Interviewer: The target is a glyoxalase-like domain-containing protein: MSLKLSSIVLDCHDPQKLSEFWSAAIGYNVTGVFNQYVVLNDPSRQGPALILQGVAEPRTGKNRMHWDWLAPSAEEQQAEIARLEELGATRVSELHEMGIQWCVMQDPEGNEFCVAAH

The starting antibody Fv is: VH: EVQLVESGAEVKKPGASVKVSCKASGYSSSFHTFHWVRQAPGQRLEWMGWITSNGRMLKYSQKFQDRVTITRDTSASTAYMELSSLRSEDTAIYYCARVQEVSEDDWPGYYYSFLQYWGQGTLVTVSS VL: QSALTQPASVSGSPGQSITISCTGTSSDVGNNYDVSWFQQHPGKAPKLMLYDDSKRPSGVSSRFSGSKSGNTASLTISGLQAEDEADYYCSSLTNTLQRVFGGGTKLTVL

Structure prediction before any mutation:
Amino acid sequence: MSLKLSSIVLDCHDPQKLSEFWSAAIGYNVTGVFNQYVVLNDPSRQGPALILQGVAEPRTGKNRMHWDWLAPSAEEQQAEIARLEELGATRVSELHEMGIQWCVMQDPEGNEFCVAAH
Amino acid sequence: EVQLVESGAEVKKPGASVKVSCKASGYSSSFHTFHWVRQAPGQRLEWMGWITSNGRMLKYSQKFQDRVTITRDTSASTAYMELSSLRSEDTAIYYCARVQEVSEDDWPGYYYSFLQYWGQGTLVTVSS
Amino acid sequence: QSALTQPASVSGSPGQSITISCTGTSSDVGNNYDVSWFQQHPGKAPKLMLYDDSKRPSGVSSRFSGSKSGNTASLTISGLQAEDEADYYCSSLTNTLQRVFGGGTKLTVL
Repeated sequence: MSLKLSSIVLDCHDPQKLSEFWSAAIGYNVTGVFNQYVVLNDPSRQGPALILQGVAEPRTGKNRMHWDWLAPSAEEQQAEIARLEELGATRVSELHEMGIQWCVMQDPEGNEFCVAAH
Repeated sequence: EVQLVESGAEVKKPGASVKVSCKASGYSSSFHTFHWVRQAPGQRLEWMGWITSNGRMLKYSQKFQDRVTITRDTSASTAYMELSSLRSEDTAIYYCARVQEVSEDDWPGYYYSFLQYWGQGTLVTVSS
Repeated sequence: QSALTQPASVSGSPGQSITISCTGTSSDVGNNYDVSWFQQHPGKAPKLMLYDDSKRPSGVSSRFSGSKSGNTASLTISGLQAEDEADYYCSSLTNTLQRVFGGGTKLTVL
């Protein structure tokens, strides 16, 4: 028996506002609001829940963990990045390694994530 | 069993304010999000806003945001809705409702949140 | 305009099945939003009949079922009974964290 991934918790300043970005970015549903939490579920039931947790502590530097999100195709990667910028993400840098194109982005609160394409 | 008991009916004049209370009792009365929903005679349900039980987050309907204030008792057993600058069209039954949450125990985690519990409704009559 | 559209009324005879539709009219509703259904008898508070499109809370008859396809959720009542005569509302929590209700459907049992 071993632990199973159930959900990912992202600490944030404004979980209501940040949920608007992440629900639109990855197609998750907002399914609950509880105290300092906004809960987003994957309607396809393939990925873990995303829980946005309001915290008082400010973000101070690069996150020690970030998500890699896969674009639908290499051809669609730049369109997805542009879409995410329209939603409030910021492009930070690009990496080309192992035949994979990564774009490092920040969400509206500055949390890093990547959009990858093969 | 959770029970929501709202304050009694009110008669108000135009321009006044009304404050309706909603006290939750029973097993999990202290820890859930409350919604306020009103219904004018013969009309549809209208959502007014929600507040979390610890009061850290709230949201108002755009229609009511300039006149509604939703608050809670720090004990987390009672929520309040205050509507100011009353007009005759504010004559309605005002309901509180409490969210129930469940999670699936299968992988991956999936959380459900739904309005299981409703108060009996508070009739507010605004007459000139 | 309302975010959730329902027919104003539906009718059926005892023993029949009827279906009430609920269609999203904005990008905040549809496949990405969990739909709840409420029954309301005259003078009574709404009662939750379904959540998450199709799940029944404890104590709700299996005659009530739900489904969703595209931007349309459906409530189906089988084995229609006189006490099913009521108003029915669909509802969802939008991605801007607002609760929306449909306009309601009056069910008449003839």

Where do they meet?

Designer: The site centres on the target's strands and loops from N29 to R45, plus a helix carrying Q16, E20 and S23. Binder residues are marked VH or VL, and unmarked ones are the target's, all numbered sequentially along each chain. Every structure and outcome here is computed, not measured.

Interviewer: Round one is VH T52S + VL L97S. The threonine rests against F34 and N35, the leucine against Q16, V30, V33 and V38. Which way does binding move?

Designer: Predicted binding deteriorates sharply, so the starting design stays. The variant has no reliable pose. Serine probably covers the target's valines poorly, but either change could contribute.

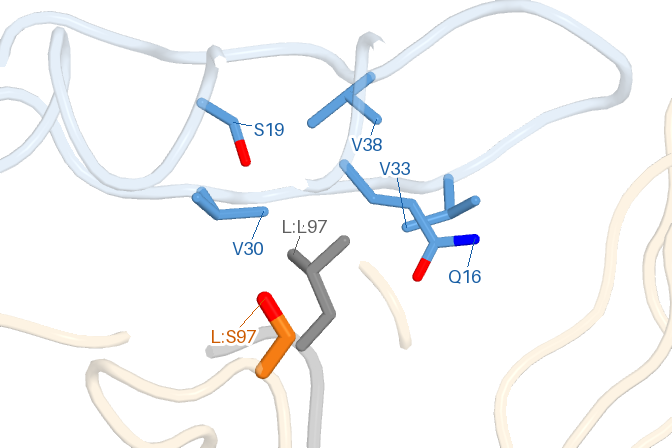
VL L97S, overlaid on the earlier pose near Q16, V30, V33 and V38, with the old side chain gray, the new orange and target residues blue. Throughout, dashed lines are the polar contacts of just the one model drawn; only those that persist from model to model count as bonds in the text.

Interviewer: In VH Y110L + VL L93F, the tyrosine lies against N41 and R45, while the original leucine grazes V30 and V33. Does this improve binding?

Designer: Yes, in the prediction, and it becomes the running best. VH L110 keeps the N41 contact, VL F93 settles onto both valines, and VH S113 gains a backbone hydrogen bond with T31. The larger ring may fill a hydrophobic gap, though neither change is tested alone.

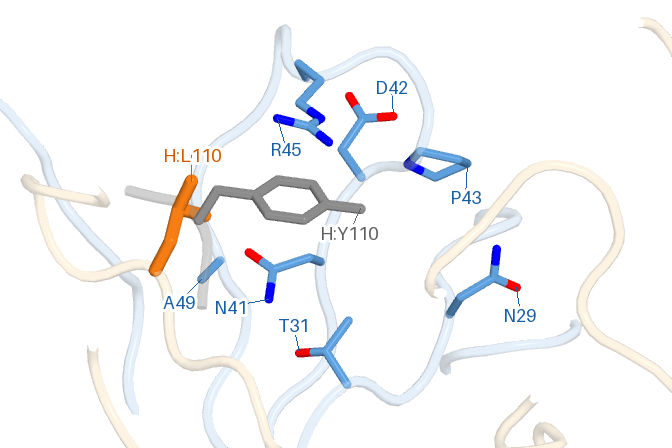
VH Y110L beside N41 and R45.

Interviewer: VH N54S + VL D52Q replaces an asparagine whose backbone hydrogen-bonds to N35 and an aspartate salt-bridged to R45. How is the thermodynamic favourability of binding affected?

Designer: It is predicted to fall, so both changes are dropped. Each new residue only brushes its partner, although VH E104 picks up a bridge to R45. Either weakened contact could be responsible.

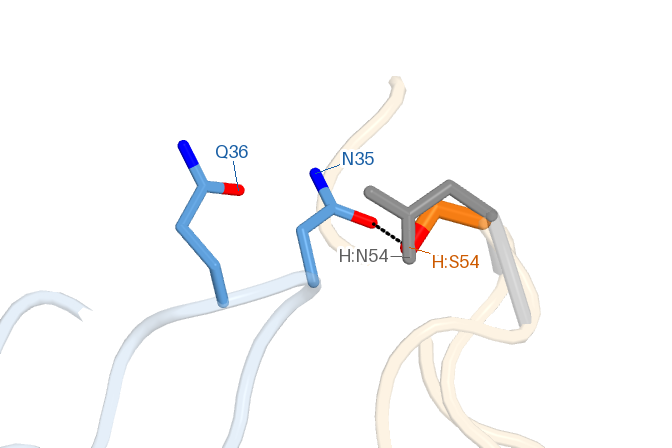
VH N54S near N35 and Q36.

Interviewer: Take VH E101I + VH S113L. The glutamate leans on F34, and the serine pairs backbones with T31. Is this variant at least as good as the running best?

Designer: Yes, it roughly matches it in predicted binding, without replacing it. VH L113 lies along V30, T31 and G32 but lacks the hydrogen bond. VH I101 leaves F34, which VH F31 now touches. Gains and losses may cancel.

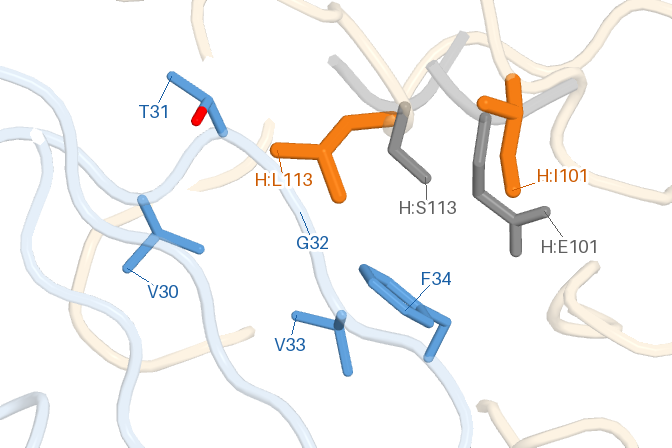
VH E101I + VH S113L along target residues V30 to F34.

Interviewer: With VH S53G + VH R56S, the original serine skims N35 and the arginine rests on Q36. In which direction does binding go?

Designer: Upward: modelled binding improves, and both changes carry forward. VH G53 still skims N35, while VH S56 hydrogen-bonds to that residue's backbone. Smaller residues may fit more comfortably against this target loop.

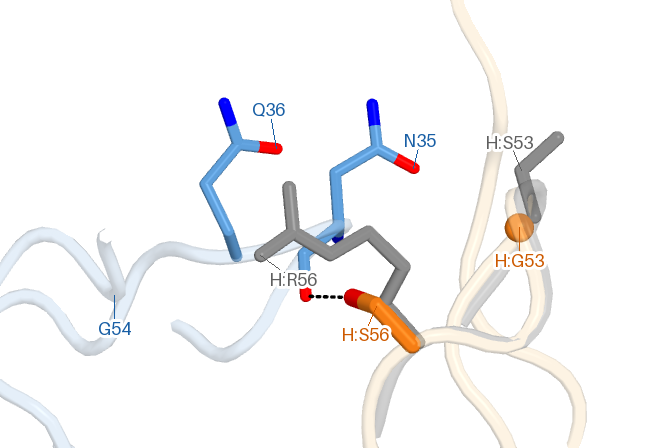
VH S53G + VH R56S near N35 and Q36.

Interviewer: VH N54S + VL D52S changes the asparagine that holds N35 and the aspartate that pairs with R45. Does it improve binding?

Designer: No, computed binding gets worse, and the running best stands. VH S54 keeps its N35 contacts and adds a hydrogen bond, while VL S52 loses touch with the target. The missing salt bridge is the visible loss, but that does not establish it as the cause.

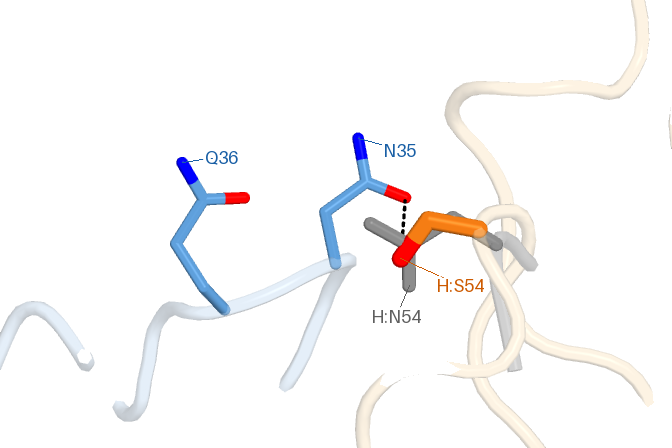
VH N54S beside N35 and Q36.

Interviewer: Now VH S56K + VL D52S, where the original serine bonds to the N35 backbone and the aspartate bridges to R45. What happens to the favourability of binding?

Designer: It is essentially unaffected in the model, and neither change is kept. Both contacts vanish, while VH Y111 gains a backbone hydrogen bond to N41 and VL K55 no longer sits near the like-charged R45. These may compensate. The bridge looks dispensable, casting suspicion on VH N54S in the earlier pairs, though its round-six contacts don't explain a penalty.

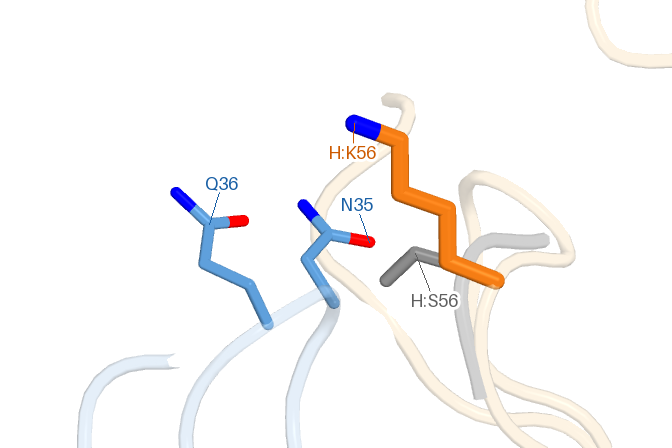
VH S56K near N35 and Q36.

Interviewer: VH S56R + VL F93D replaces that same serine at N35 and the phenylalanine covering V30 and V33. I need something as good as the running best. Does it clear that bar?

Designer: No, it is predicted to fall far short and is discarded. VH R56 grazes N35 and Q36, VL D93 makes no lasting contact, and hydrogen bonds from VH S113 to T31 and VL N95 to V30 disappear. Earlier designs tolerate the arginine, so a charge beside the hydrophobic valines is the likelier problem.

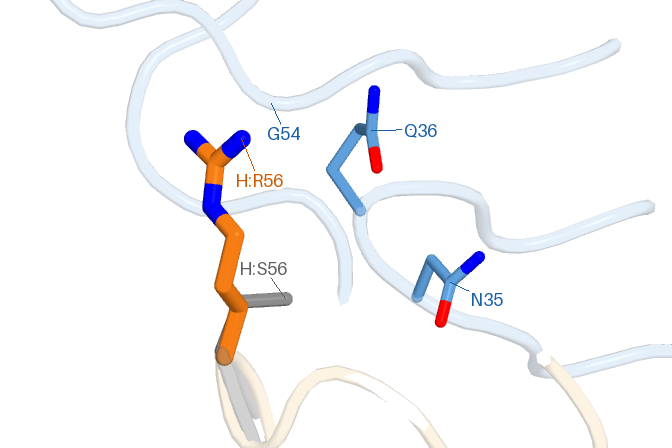
VH S56R near N35 and Q36.

Interviewer: Consider VH G109D + VL N95E. The glycine's backbone bonds to S6. The asparagine touches S23 and hydrogen-bonds to N29 and the backbones of Y28 and V30. Which way does binding shift?

Designer: Downward, by prediction, so the running best stays. VH D109 forms a salt bridge with R45, but VH Y112 loses its bond there, and VL E95 only brushes E20, S23 and V30. Glutamate's side chain cannot donate hydrogen bonds as asparagine's does, which may undo that network.

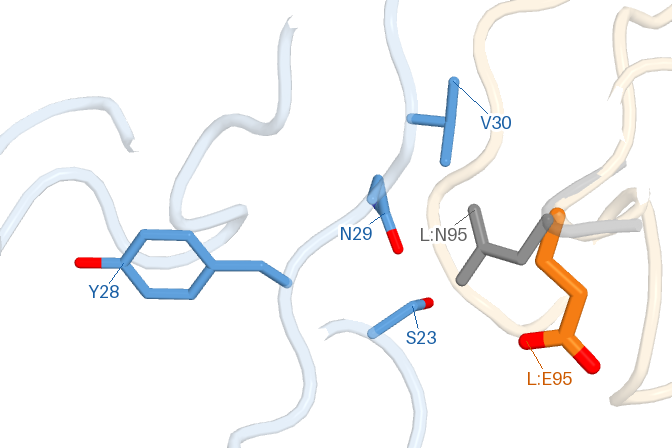
VL N95E beside S23, Y28, N29 and V30.

Interviewer: VL N95S + VL L97M alters that hydrogen-bonding asparagine and the leucine lying on Q16 and V30. Is binding improved?

Designer: No, it is expected to weaken, and both changes are set aside. VL M97 additionally reaches V33 and V38, but VL S95 loses the hydrogen bonds. Serine is probably too short to stand in for the amide.

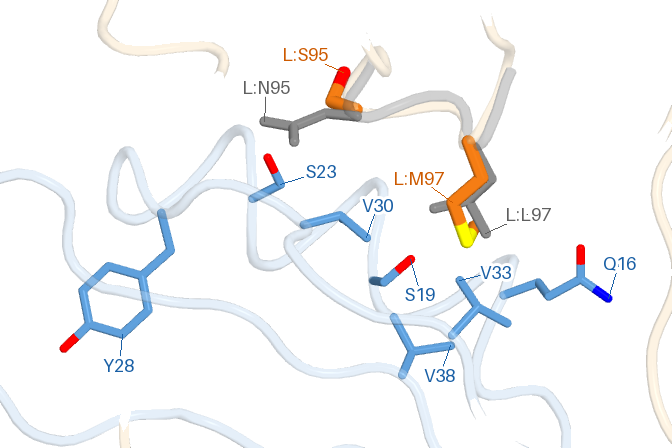
VL N95S + VL L97M near Q16, S23, Y28, V30, V33 and V38.

Interviewer: In VL N31H + VL N95Y, the first asparagine's backbone bonds to N29, and the second asparagine bonds to Y28, N29 and V30. How does thermodynamic favourability respond?

Designer: It goes down in the model, so neither is adopted. VL H31 scarcely reaches N29, and VL Y95 only skims E20 and S23. The rings seem unable to reproduce the asparagines' hydrogen-bond geometry.

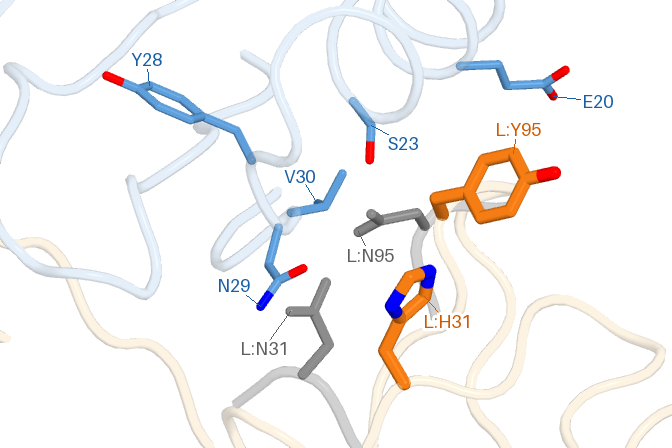
VL N31H + VL N95Y near E20, S23, Y28, N29 and V30.

Interviewer: VL Y33Q + VL T96N replaces a tyrosine resting on N29 and a threonine with no stable contact. Does it measure up to the running best?

Designer: Yes, predicted binding is about level, though the running best is retained. VL Q33 still rests on N29, VL N31 adds a hydrogen bond there, and VL N96 stays unengaged. This contact apparently needs no aromatic ring.

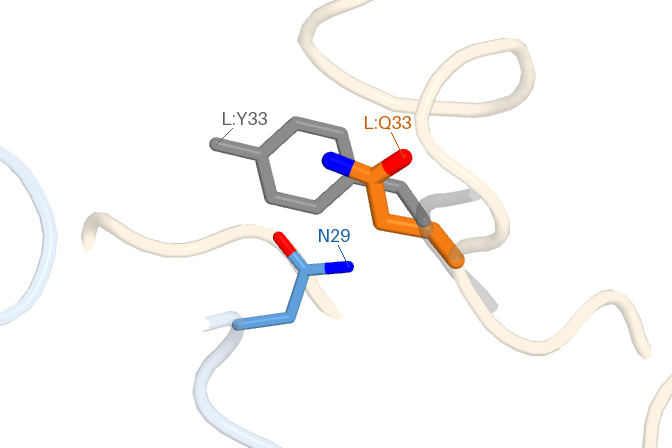
VL Y33Q beside N29.

Interviewer: Next is VH L110G + VH S113I + VL T94F. The leucine touches N41, the serine hydrogen-bonds with the T31 backbone, and the threonine has no regular target partner. Where does binding go?

Designer: Predicted binding improves, and all three join the running best. The VH G110 backbone bonds to T31, VH I113 covers T31 and G32, and VL F94 stays off the target. VH W107 gains contact with N41 and P43, and VH D106 engages R45 as VL D52 and VH Y112 release it. Glycine may let the VH loop reseat itself, but the credit cannot be divided.

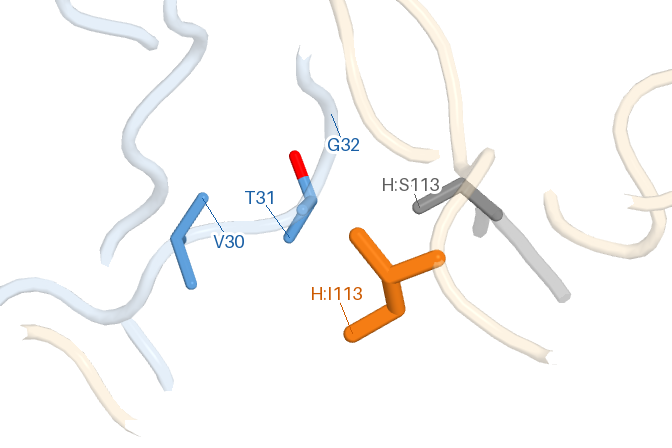
VH S113I along V30, T31 and G32.

Interviewer: Take VH W50F + VH L58Y + VL N95R. The tryptophan contacts Q16 and V33, the leucine's backbone bonds to Q16, and the asparagine holds S23, Y28, N29 and V30. Does this improve binding?

Designer: No, modelled binding worsens, and the changes are dropped. VH F50 keeps only V33, VH Y58 hardly meets Q16, and VL R95 retains just S23 and Y28. VL N31 and VL Y33 also lose N29. Looser contact around Q16 and N29 is a plausible cause.

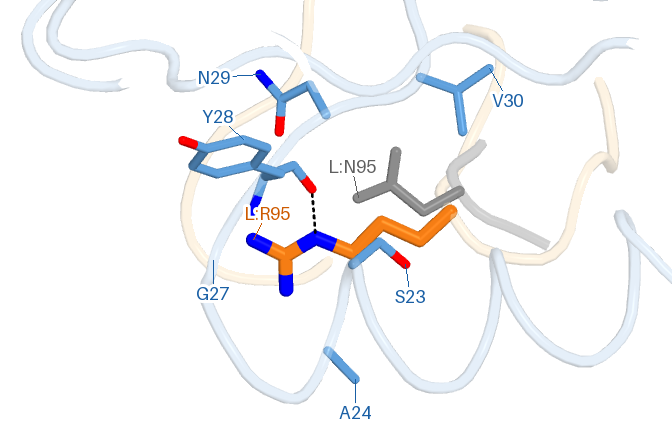
VL N95R near S23, Y28, N29 and V30.

Interviewer: Which design is best overall?

Designer: The one from round thirteen, predicted to bind far better than the start. It carries VH S53G + VH R56S + VH Y110G + VH S113I + VL L93F + VL T94F.

Its sequence is: VH: EVQLVESGAEVKKPGASVKVSCKASGYSSSFHTFHWVRQAPGQRLEWMGWITGNGSMLKYSQKFQDRVTITRDTSASTAYMELSSLRSEDTAIYYCARVQEVSEDDWPGGYYIFLQYWGQGTLVTVSS VL: QSALTQPASVSGSPGQSITISCTGTSSDVGNNYDVSWFQQHPGKAPKLMLYDDSKRPSGVSSRFSGSKSGNTASLTISGLQAEDEADYYCSSFFNTLQRVFGGGTKLTVL

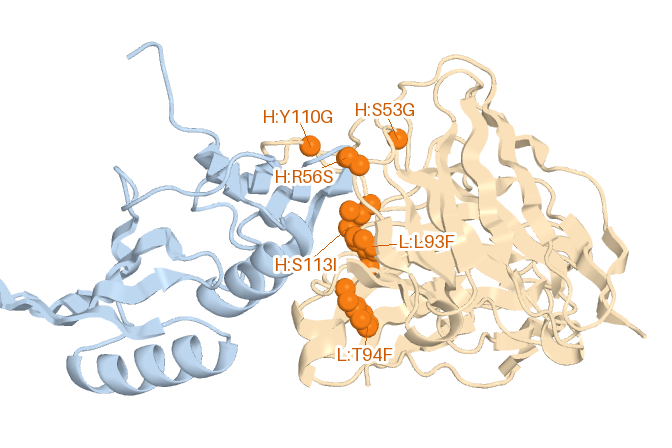
The whole final complex, with the target pale blue, the binder pale orange and side chains that differ from the start as orange spheres.

Interviewer: So what does this target want from a binder?

Designer: The changes come in groups, so single-position preferences are inferences. The predictions favour hydrophobic cover over V30 and V33, from VL F93, VL L97 and VH W50, with VH M57 against Q16 and V38. They favour asparagine at VL 95 for hydrogen bonds to Y28, N29 and V30, since every variant replacing it fares worse.

Around N35, they favour VH N54 with small neighbours at VH 53 and 56. Along T31, the best design uses backbone bonds from VH G110 and VH Y112, beside nonpolar VH I113. R45 meets the acidic VH D105 and VH D106, though its partner seems exchangeable.

What they discourage is replacing VL N95 or VH N54 and, above all, putting a charged or small polar residue at VL 93 or 97, where the binder covers the target's valines.